The binder covered a patch of a thioredoxin from an unclassified Armatimonadota bacterium, formed by two helical stretches, the edge of the β-sheet and the adjoining loops. This surface combined hydrophobic side chains with charged and polar ones. The binder was an antibody Fv with a heavy chain (HC) and a light chain (LC). All structures and outcomes described here were predicted by computation, and none came from experiment.

Target sequence: MSNPIIQLTTANFKSEVLDNETPILIDFWAPWCGPCRAMKPILAEVAETVAGKARIAQLNVDDEPEIASIFGISSIPTCYLMKGNRALTSFTGVLPPGEVASRILAKVDTV

Starting Fv: VH: QVQLVQSGGGLVKPGGSLRLSCAASGFDTELARLSWIRQAPGKGLEWVSDIRYIPNLIEYADFVKGRLTISRDNVKNSMYLHMNSLRVEDTAVYYCARFYVPSAVWGQGTLVTVSA VL: EIVMTQSPGTLSLSPGETATLSCRASQMIDGFFLAWYQQRRGQAPRLLIYGASSRTTDTPDRFRGSGSGTDFILTISRLEPEDFAVYYCQYYDLHLSTFGQGTKLEIK

The two are predicted to dock like this:
Amino acid sequence: MSNPIIQLTTANFKSEVLDNETPILIDFWAPWCGPCRAMKPILAEVAETVAGKARIAQLNVDDEPEIASIFGISSIPTCYLMKGNRALTSFTGVLPPGEVASRILAKVDTV
Amino acid sequence: QVQLVQSGGGLVKPGGSLRLSCAASGFDTELARLSWIRQAPGKGLEWVSDIRYIPNLIEYADFVKGRLTISRDNVKNSMYLHMNSLRVEDTAVYYCARFYVPSAVWGQGTLVTVSA
Amino acid sequence: EIVMTQSPGTLSLSPGETATLSCRASQMIDGFFLAWYQQRRGQAPRLLIYGASSRTTDTPDRFRGSGSGTDFILTISRLEPEDFAVYYCQYYDLHLSTFGQGTKLEIK
Repeated sequence: MSNPIIQLTTANFKSEVLDNETPILIDFWAPWCGPCRAMKPILAEVAETVAGKARIAQLNVDDEPEIASIFGISSIPTCYLMKGNRALTSFTGVLPPGEVASRILAKVDTV
Repeated sequence: QVQLVQSGGGLVKPGGSLRLSCAASGFDTELARLSWIRQAPGKGLEWVSDIRYIPNLIEYADFVKGRLTISRDNVKNSMYLHMNSLRVEDTAVYYCARFYVPSAVWGQGTLVTVSA
Repeated sequence: EIVMTQSPGTLSLSPGETATLSCRASQMIDGFFLAWYQQRRGQAPRLLIYGASSRTTDTPDRFRGSGSGTDFILTISRLEPEDFAVYYCQYYDLHLSTFGQGTKLEIK
């Protein structure tokens, strides 16, 4: 079951996040952010673990400042787990893949 | 061009009701943080309320106390301020605004006058 | 609750001079959420500075924002007649939006 990491932009944000009922974890990052680069391999592992229950995405705050502003992103990396327009949980900083997956699964299994 | 166009103000008596409208063009209100800010005659700016569709969040200033409610309409790409139980101290110019880095857009302002 | 206090309340200067406007937060804040607005008589406010120090594309370079923590400054060099207006600082994060009470910059 494939669960590729989605690259979010302002152009696809509505269709990928708002118009899709499947939960999505959004990693807000930037290329100049050292800790953010550590998140990509973590998120690839998490994507395998949560396949079929949640999607994984990244949003570059330098390229998409308008979306970052709506979420009030002041430090990176920051992740939001979204279902439609609802934020199910959020966290800042790098976490181990098991911890990220656990936080996702805890929220997607509650209606 | 990004614009916010306001309507719906006027004169009402204390205890009355009004609905203020803020129509957006040039951007999708689903992807925006929209605010109501008011300014009493000769006074400073006072935040009233914010609405975001994503993440879904509505915030009010403490003085609102349930008398003013904010809403949005995706089809009309518009935001509203529903005003109830109005008091003389609610007399002000009401602005709608879109806040985001690196810019902000303000409506032209709508005067609400509450007097007996 | 975060309170933004501006000083002075009124500043009387002549064109060509330099204005220094202060905005103090009641507690430490992230300057990323600090903005400055100009409101000319009879107009809606307009954004000048965001992130404490970044100018919008429409803001002349004579406007400079600085500061951090609890203390923020807007400096306006080489005052032009159109700069005589009221200035507000704003703090806004995910949940809060609050304005200072304003500084009126008037012509002497």

Binder residues carry the prefix HC or LC, and all others belong to the target. Numbering is sequential along each chain and follows no antibody scheme. Each mutant was made from, and compared with, the current lead, initially the starting Fv.

## Mutant 1: HC Val101→Asn

HC Val101, in CDR-H3, only grazed target Pro65, Glu66 and Ser69. Its replacement by Asn gave a predicted gain in binding, and the mutant became the current lead. Asn made no lasting target contact, so the contacts did not explain the gain, although an amide may suit this polar edge better than a hydrophobic group.

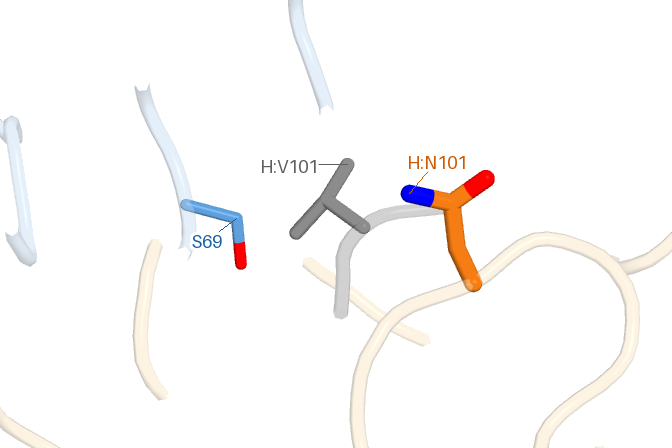
HC Val101→Asn beside target Ser69, with the old side chain gray, the new one orange and target residues blue, as in all close-ups. In every panel, a dashed line is a polar contact in that particular model; some don't hold up in repeat predictions, and the text doesn't count them.

## Mutant 2: HC Leu31→Asp

HC Leu31, in CDR-H1, lay against the ring of target Phe13. Asp here was predicted to weaken binding greatly, and was not kept. No reliable pose was obtained. A carboxylate is costly to strip of water and was probably a poor neighbour for a hydrophobic ring.

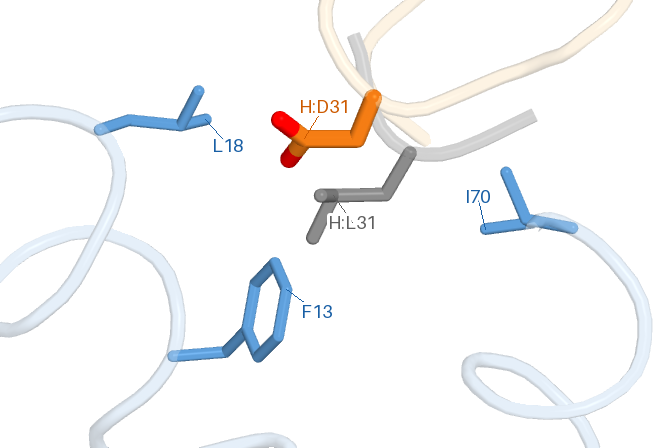
HC Leu31→Asp, laid onto the earlier pose, with target Phe13, Leu18 and Ile70.

## Mutant 3: LC Asp30→Thr

In CDR-L1, LC Asp30 made marginal contact with target Ser74. The Thr mutant showed a large predicted loss and was set aside. Thr packed against Ser74 and LC Phe33 reached Ile73, while LC Phe32 lost Ser74. This modest reshuffling did not account for so large a loss.

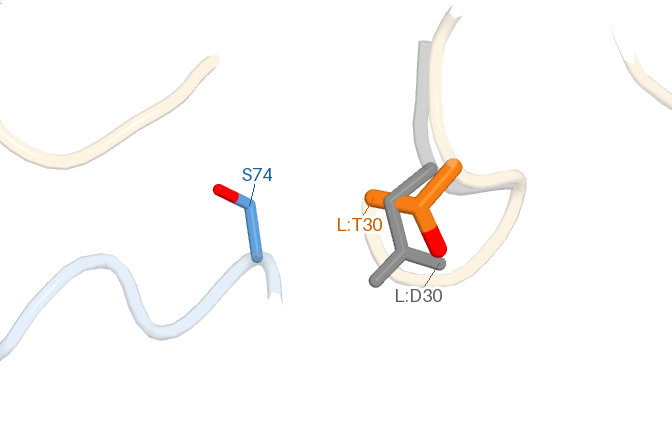
LC Asp30→Thr near target Ser74, with the old binder laid onto the new pose.

## Mutant 4: HC Tyr53→Ile

HC Tyr53, in CDR-H2, rested on target Leu18 and Asn85 and hydrogen-bonded to Asn85 through its backbone. With Ile in its place, the Fv was predicted to bind far worse, and Tyr was retained. The complex could not be modelled with confidence. Hydrophobicity alone seemed insufficient, perhaps because a short, branched side chain cannot reproduce a broad ring.

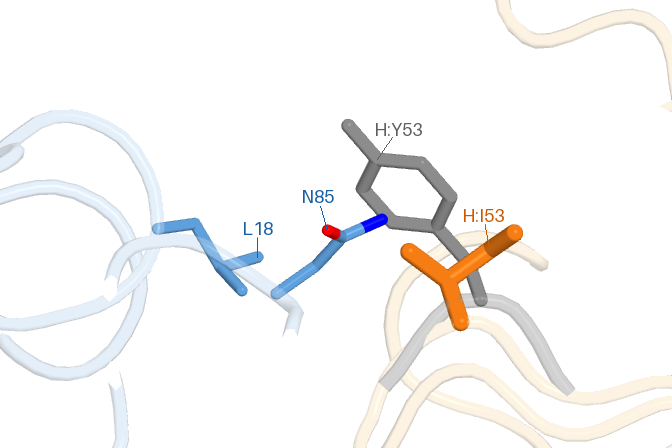
HC Tyr53→Ile with target Leu18 and Asn85.

## Mutant 5: HC Pro55→Tyr

HC Pro55, also in CDR-H2, contacted Ile70 and Phe71 on a target helix. Tyr brought a large predicted loss and was discarded. The binder's placement became uncertain, possibly because the long, rigid ring and its hydroxyl did not fit this hydrophobic site.

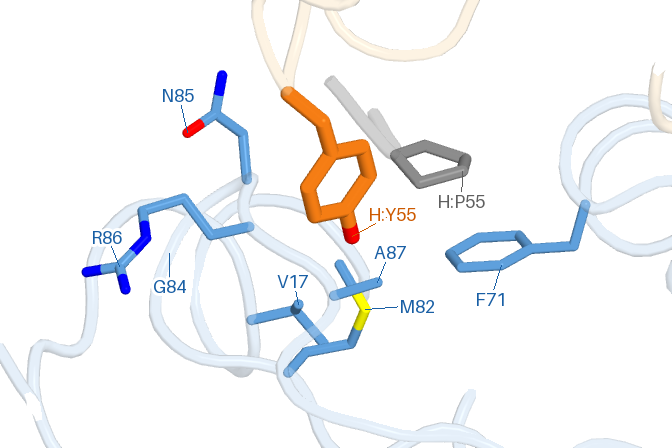
HC Pro55→Tyr, laid onto the earlier pose, with target residues including Phe71, Met82 and Asn85.

## Mutant 6: HC Tyr53→Ser

The HC Tyr53 ring, which spanned target Leu18 and Asn85, was next exchanged for Ser. This mutation was predicted to weaken binding sharply and was dropped. No dependable pose emerged. Both Ser and Ile could in principle supply the backbone hydrogen bond, so the ring itself appeared to matter.

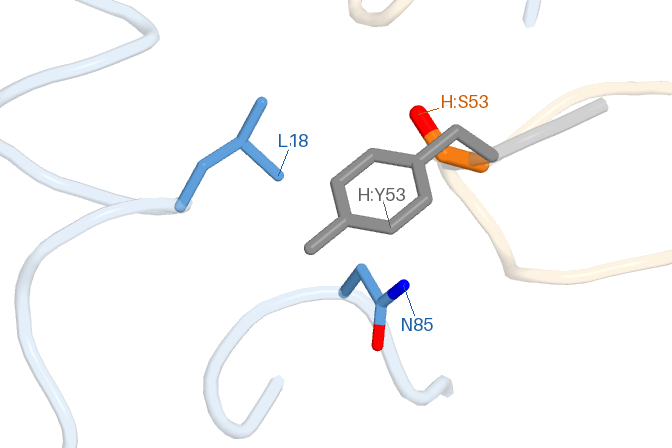
HC Tyr53→Ser with target Leu18 and Asn85.

## Mutant 7: HC Leu31→Gly

Gly removed the HC Leu31 side chain that met target Phe13. The mutant was predicted to bind much worse, leaving the current lead unchanged. Its pose was unreliable, as with Asp. Charge therefore could not explain both losses, and Leu probably provided hydrophobic bulk, for the interface or for its own loop.

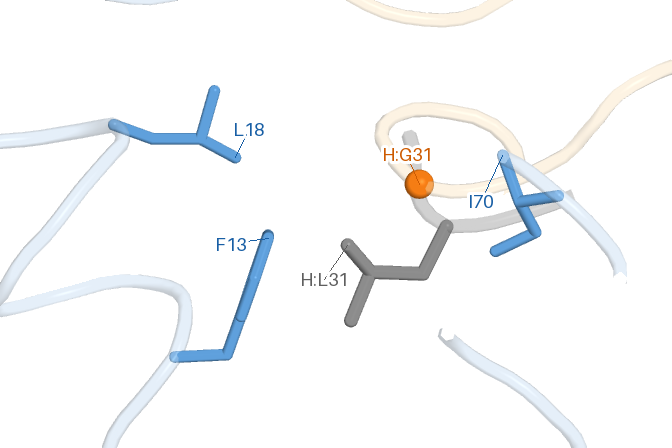
HC Leu31→Gly, laid onto the earlier pose, with target Phe13, Leu18 and Ile70.

## Mutant 8: HC Asn56→Asp

HC Asn56 packed against target Asn85, and their backbones shared a hydrogen bond. Asp caused a large predicted loss and was not adopted. No convincing complex was found. Because the two side chains are nearly identical in shape, the added charge or the missing amide donor was the likely cause.

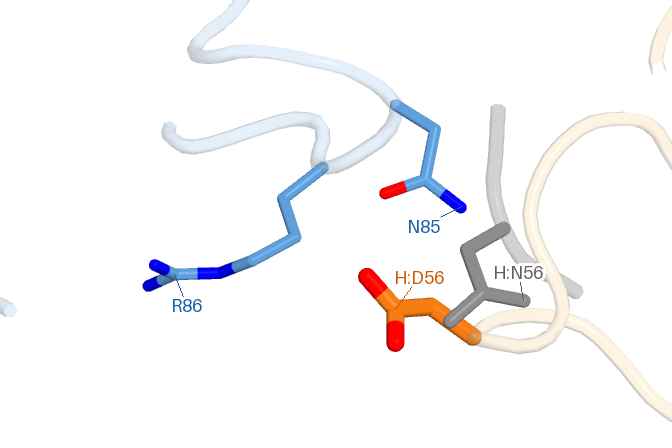
HC Asn56→Asp, laid onto the earlier pose, with target Asn85 and Arg86.

## Mutant 9: HC Tyr100→Gly

HC Tyr100, in CDR-H3, leaned on target Glu66. Replacing it with Gly left predicted binding essentially unchanged, and the current lead stayed. Gly merely brushed Ser69. The ring seemed to add little at this stage, or else a more flexible backbone offset its removal.

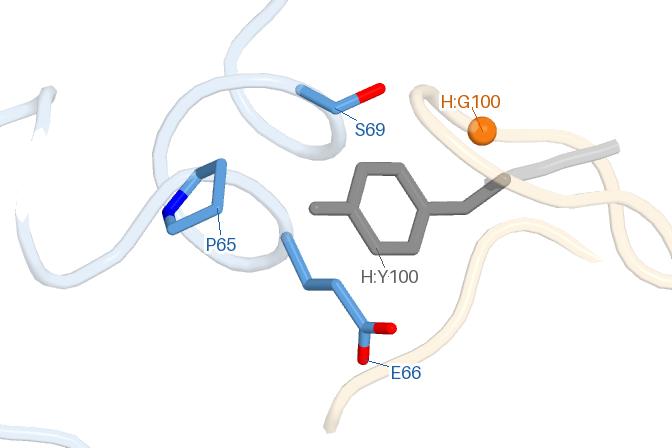
HC Tyr100→Gly with target Pro65, Glu66 and Ser69.

## Mutant 10: HC Pro55→Ala

HC Pro55, against target Ile70 and Phe71, was changed to Ala. Predicted binding fell steeply, and the mutation was abandoned. The model settled on no trustworthy pose. Ala may have covered too little hydrophobic surface, whereas Tyr may have been too bulky.

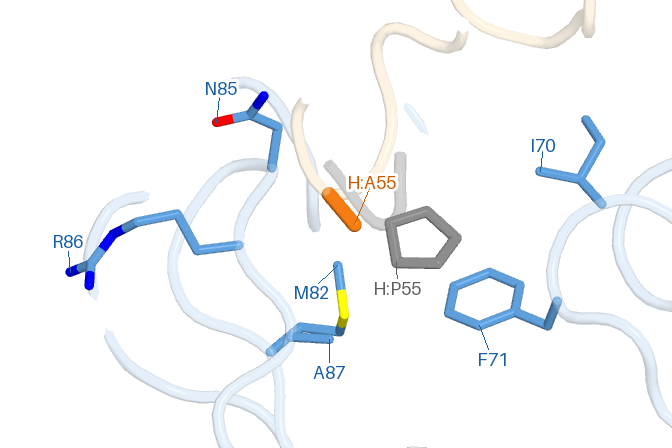
HC Pro55→Ala, laid onto the earlier pose, with target residues including Ile70, Phe71 and Met82.

## Mutant 11: HC Pro102→Phe

HC Pro102, in CDR-H3, had no persistent contact with the target. Phe was predicted to strengthen binding greatly, and this mutant, which also carried HC Asn101, became the current lead. The ring packed on target Pro65 and Glu66. HC Asn101 now hydrogen-bonded to Ser69, HC Asp28 formed a salt bridge with Lys14, and HC Leu31 also reached Lys14, while HC Pro55 lost Ile70. Aromatic rings stack well on proline, and this packing, together with a resettling of the loops, plausibly produced the gain.

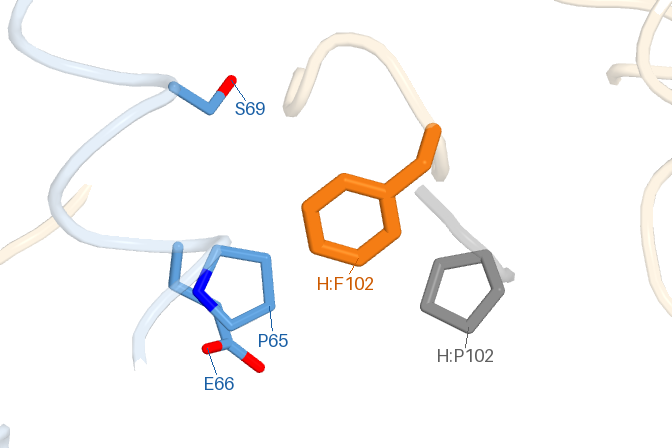
HC Pro102→Phe with target Pro65, Glu66 and Ser69, the old binder laid onto the new pose.

## Mutant 12: LC Leu94→Ile

LC Leu94, in CDR-L3, touched target Phe71. The Ile mutant was predicted to bind about equally well and was not carried forward. Ile kept the same contact, suggesting that either branching pattern could cover this side of the ring.

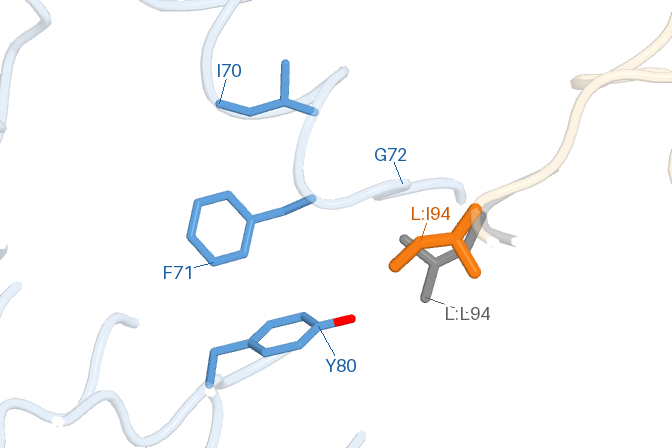
LC Leu94→Ile with target Ile70, Phe71, Gly72 and Tyr80.

## Mutant 13: HC Tyr100→Ser

In the current lead, HC Tyr100 now lay across target Glu66, Ser69 and Ile70. Ser gave a predicted loss, so Tyr remained. Ser hydrogen-bonded to Glu66 and HC Asn101 packed on Ser69, but HC Leu31 lost Ile67, HC Phe102 lost Glu66 and LC Phe32 lost Ile73. An exposed hydrogen bond apparently did not repay the lost packing. Gly had been tolerated before HC Phe102 was introduced, so the ring may have gained importance since.

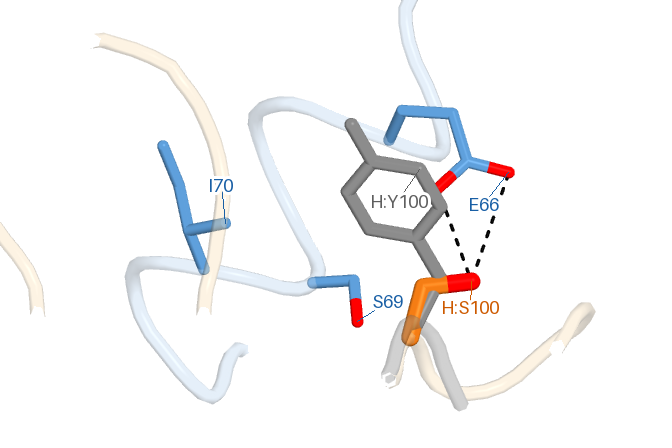
HC Tyr100→Ser with target Glu66, Ser69 and Ile70.

## Mutant 14: HC Ile54→Thr

HC Ile54, in CDR-H2, nestled among target Phe13, Leu18, Phe71, Met82 and Asn85. Thr was predicted to bind far worse and was rejected. It yielded no reliable pose. Although Thr shares the β-branch of Ile, it is smaller and would probably bring an unpaired hydroxyl into a largely nonpolar pocket.

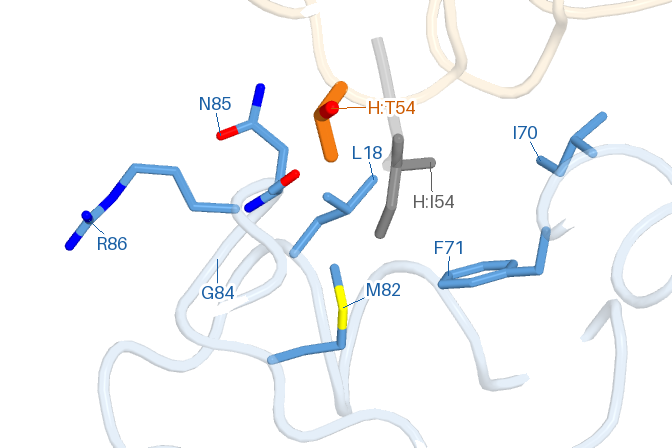
HC Ile54→Thr, laid onto the earlier pose, with target residues including Leu18, Phe71 and Met82.

## Mutant 15: LC Phe33→Asn

LC Phe33, in CDR-L1, rested on Ser74 in a target loop. Asn was predicted to weaken binding and was not kept. It had no stable contact with the target, though that alone did not establish the cause of the loss.

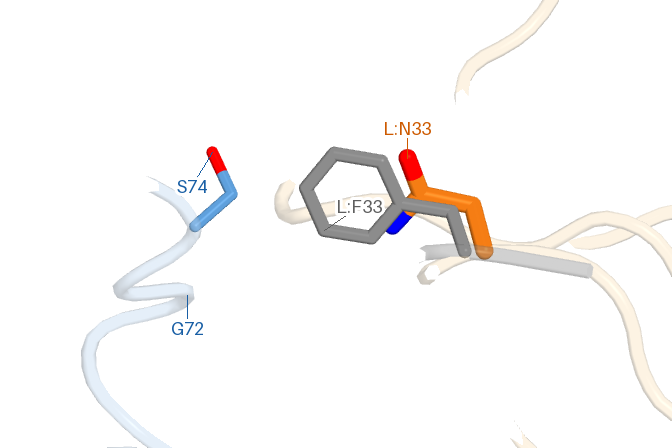
LC Phe33→Asn with target Gly72 and Ser74.

## Mutant 16: HC Ile54→Glu

Glu was then placed where HC Ile54 met target Phe13, Leu18, Phe71, Met82 and Asn85. A large predicted loss followed, and Ile stayed. The binding mode was again uncertain. Burying a charge here was probably costly, and together with Thr the result suggested a need for a nonpolar side chain.

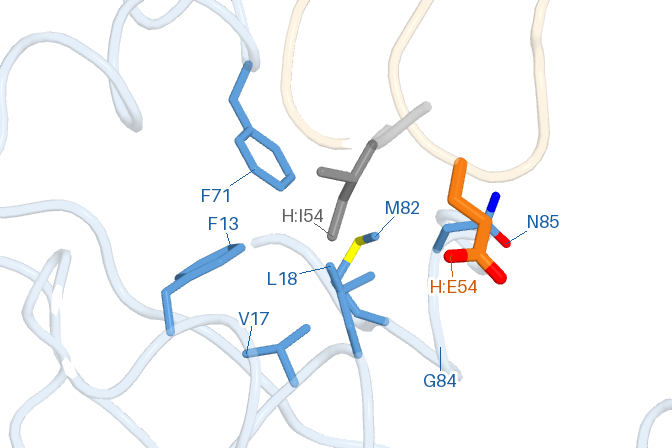
HC Ile54→Glu, laid onto the earlier pose, with target residues including Phe13, Leu18, Phe71 and Met82.

## Mutant 17: HC Pro55→Leu

HC Pro55 by now packed only on target Phe71. Leu produced a predicted gain, and the mutant became the current lead. Leu kept Phe71, reached Tyr80 and Met82 on the sheet, and formed a backbone hydrogen bond with Asn85. HC Ile54 gained Ile70 and HC Asn56 gained Arg86, whereas HC Asp28 lost its salt bridge and HC Leu31 left Phe13 and Lys14.

Leu, unlike Pro, has a backbone NH to donate, but so do Ala and Tyr. Its intermediate size and flexible hydrocarbon side chain therefore probably mattered, although those two were tested in an earlier lead.

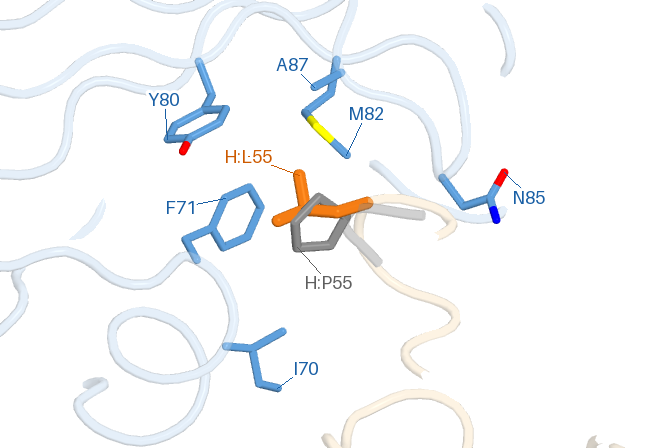
HC Pro55→Leu with target residues including Phe71, Tyr80, Met82 and Asn85.

## Mutant 18: LC Phe33→Gln

LC Phe33, still against target Ser74, was replaced by Gln. Predicted binding hardly changed, and the current lead was retained. Like Asn, Gln made no lasting target contact. Packing on Ser74 thus appeared dispensable, and the contacts did not explain why the two amides differed.

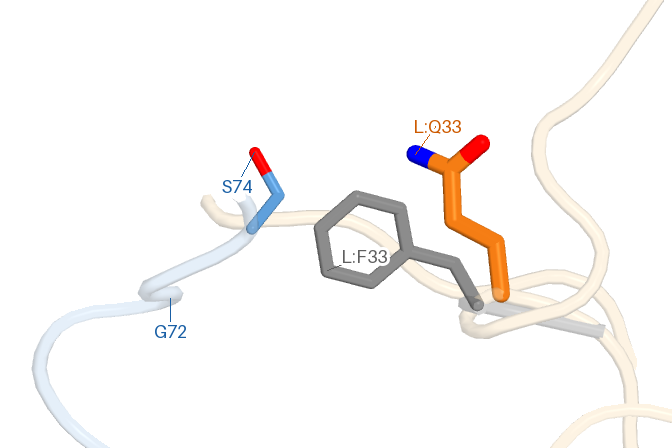
LC Phe33→Gln with target Gly72 and Ser74.

## Final design and target preferences

The best design was mutant 17, combining HC Val101→Asn, HC Pro102→Phe and HC Pro55→Leu. It was predicted to bind far better than the starting Fv, with a confidently modelled interface.

Final Fv: VH: QVQLVQSGGGLVKPGGSLRLSCAASGFDTELARLSWIRQAPGKGLEWVSDIRYILNLIEYADFVKGRLTISRDNVKNSMYLHMNSLRVEDTAVYYCARFYNFSAVWGQGTLVTVSA VL: EIVMTQSPGTLSLSPGETATLSCRASQMIDGFFLAWYQQRRGQAPRLLIYGASSRTTDTPDRFRGSGSGTDFILTISRLEPEDFAVYYCQYYDLHLSTFGQGTKLEIK

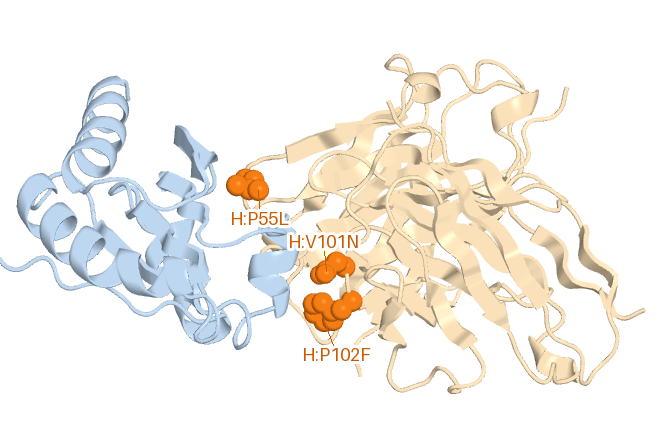
The final complex, with the target pale blue, the binder pale orange and side chains that differ from the start as orange spheres.

The predictions favored an interface centred on CDR-H2, with aliphatic HC Ile54 and HC Leu55 covering the hydrophobic patch of target Phe13, Leu18, Ile70, Phe71, Tyr80 and Met82. These were best flanked by aromatic HC Tyr53 and neutral HC Asn56, with backbone hydrogen bonds to Asn85. Along the helix from Pro65 to Ile70, the predictions favored rings at HC 100 and HC 102, with polar HC Asn101 bonding to Ser69.

HC Glu30 paired with Lys14, despite lying near the like-charged Asp19, and HC Arg52 bonded to the Ile70 backbone, but neither was varied. The light chain tolerated Ile at LC 94 and Gln, though not Asn, at LC 33.

The predictions argued against acidic residues at HC 31, 54 and 56, polar residues at HC 54, removal of the HC 53 ring, and either a tiny or a bulky aromatic side chain at HC 55. They also favored keeping HC Leu31 and LC Asp30, which were sensitive to mutation although neither held a steady target contact in the final model.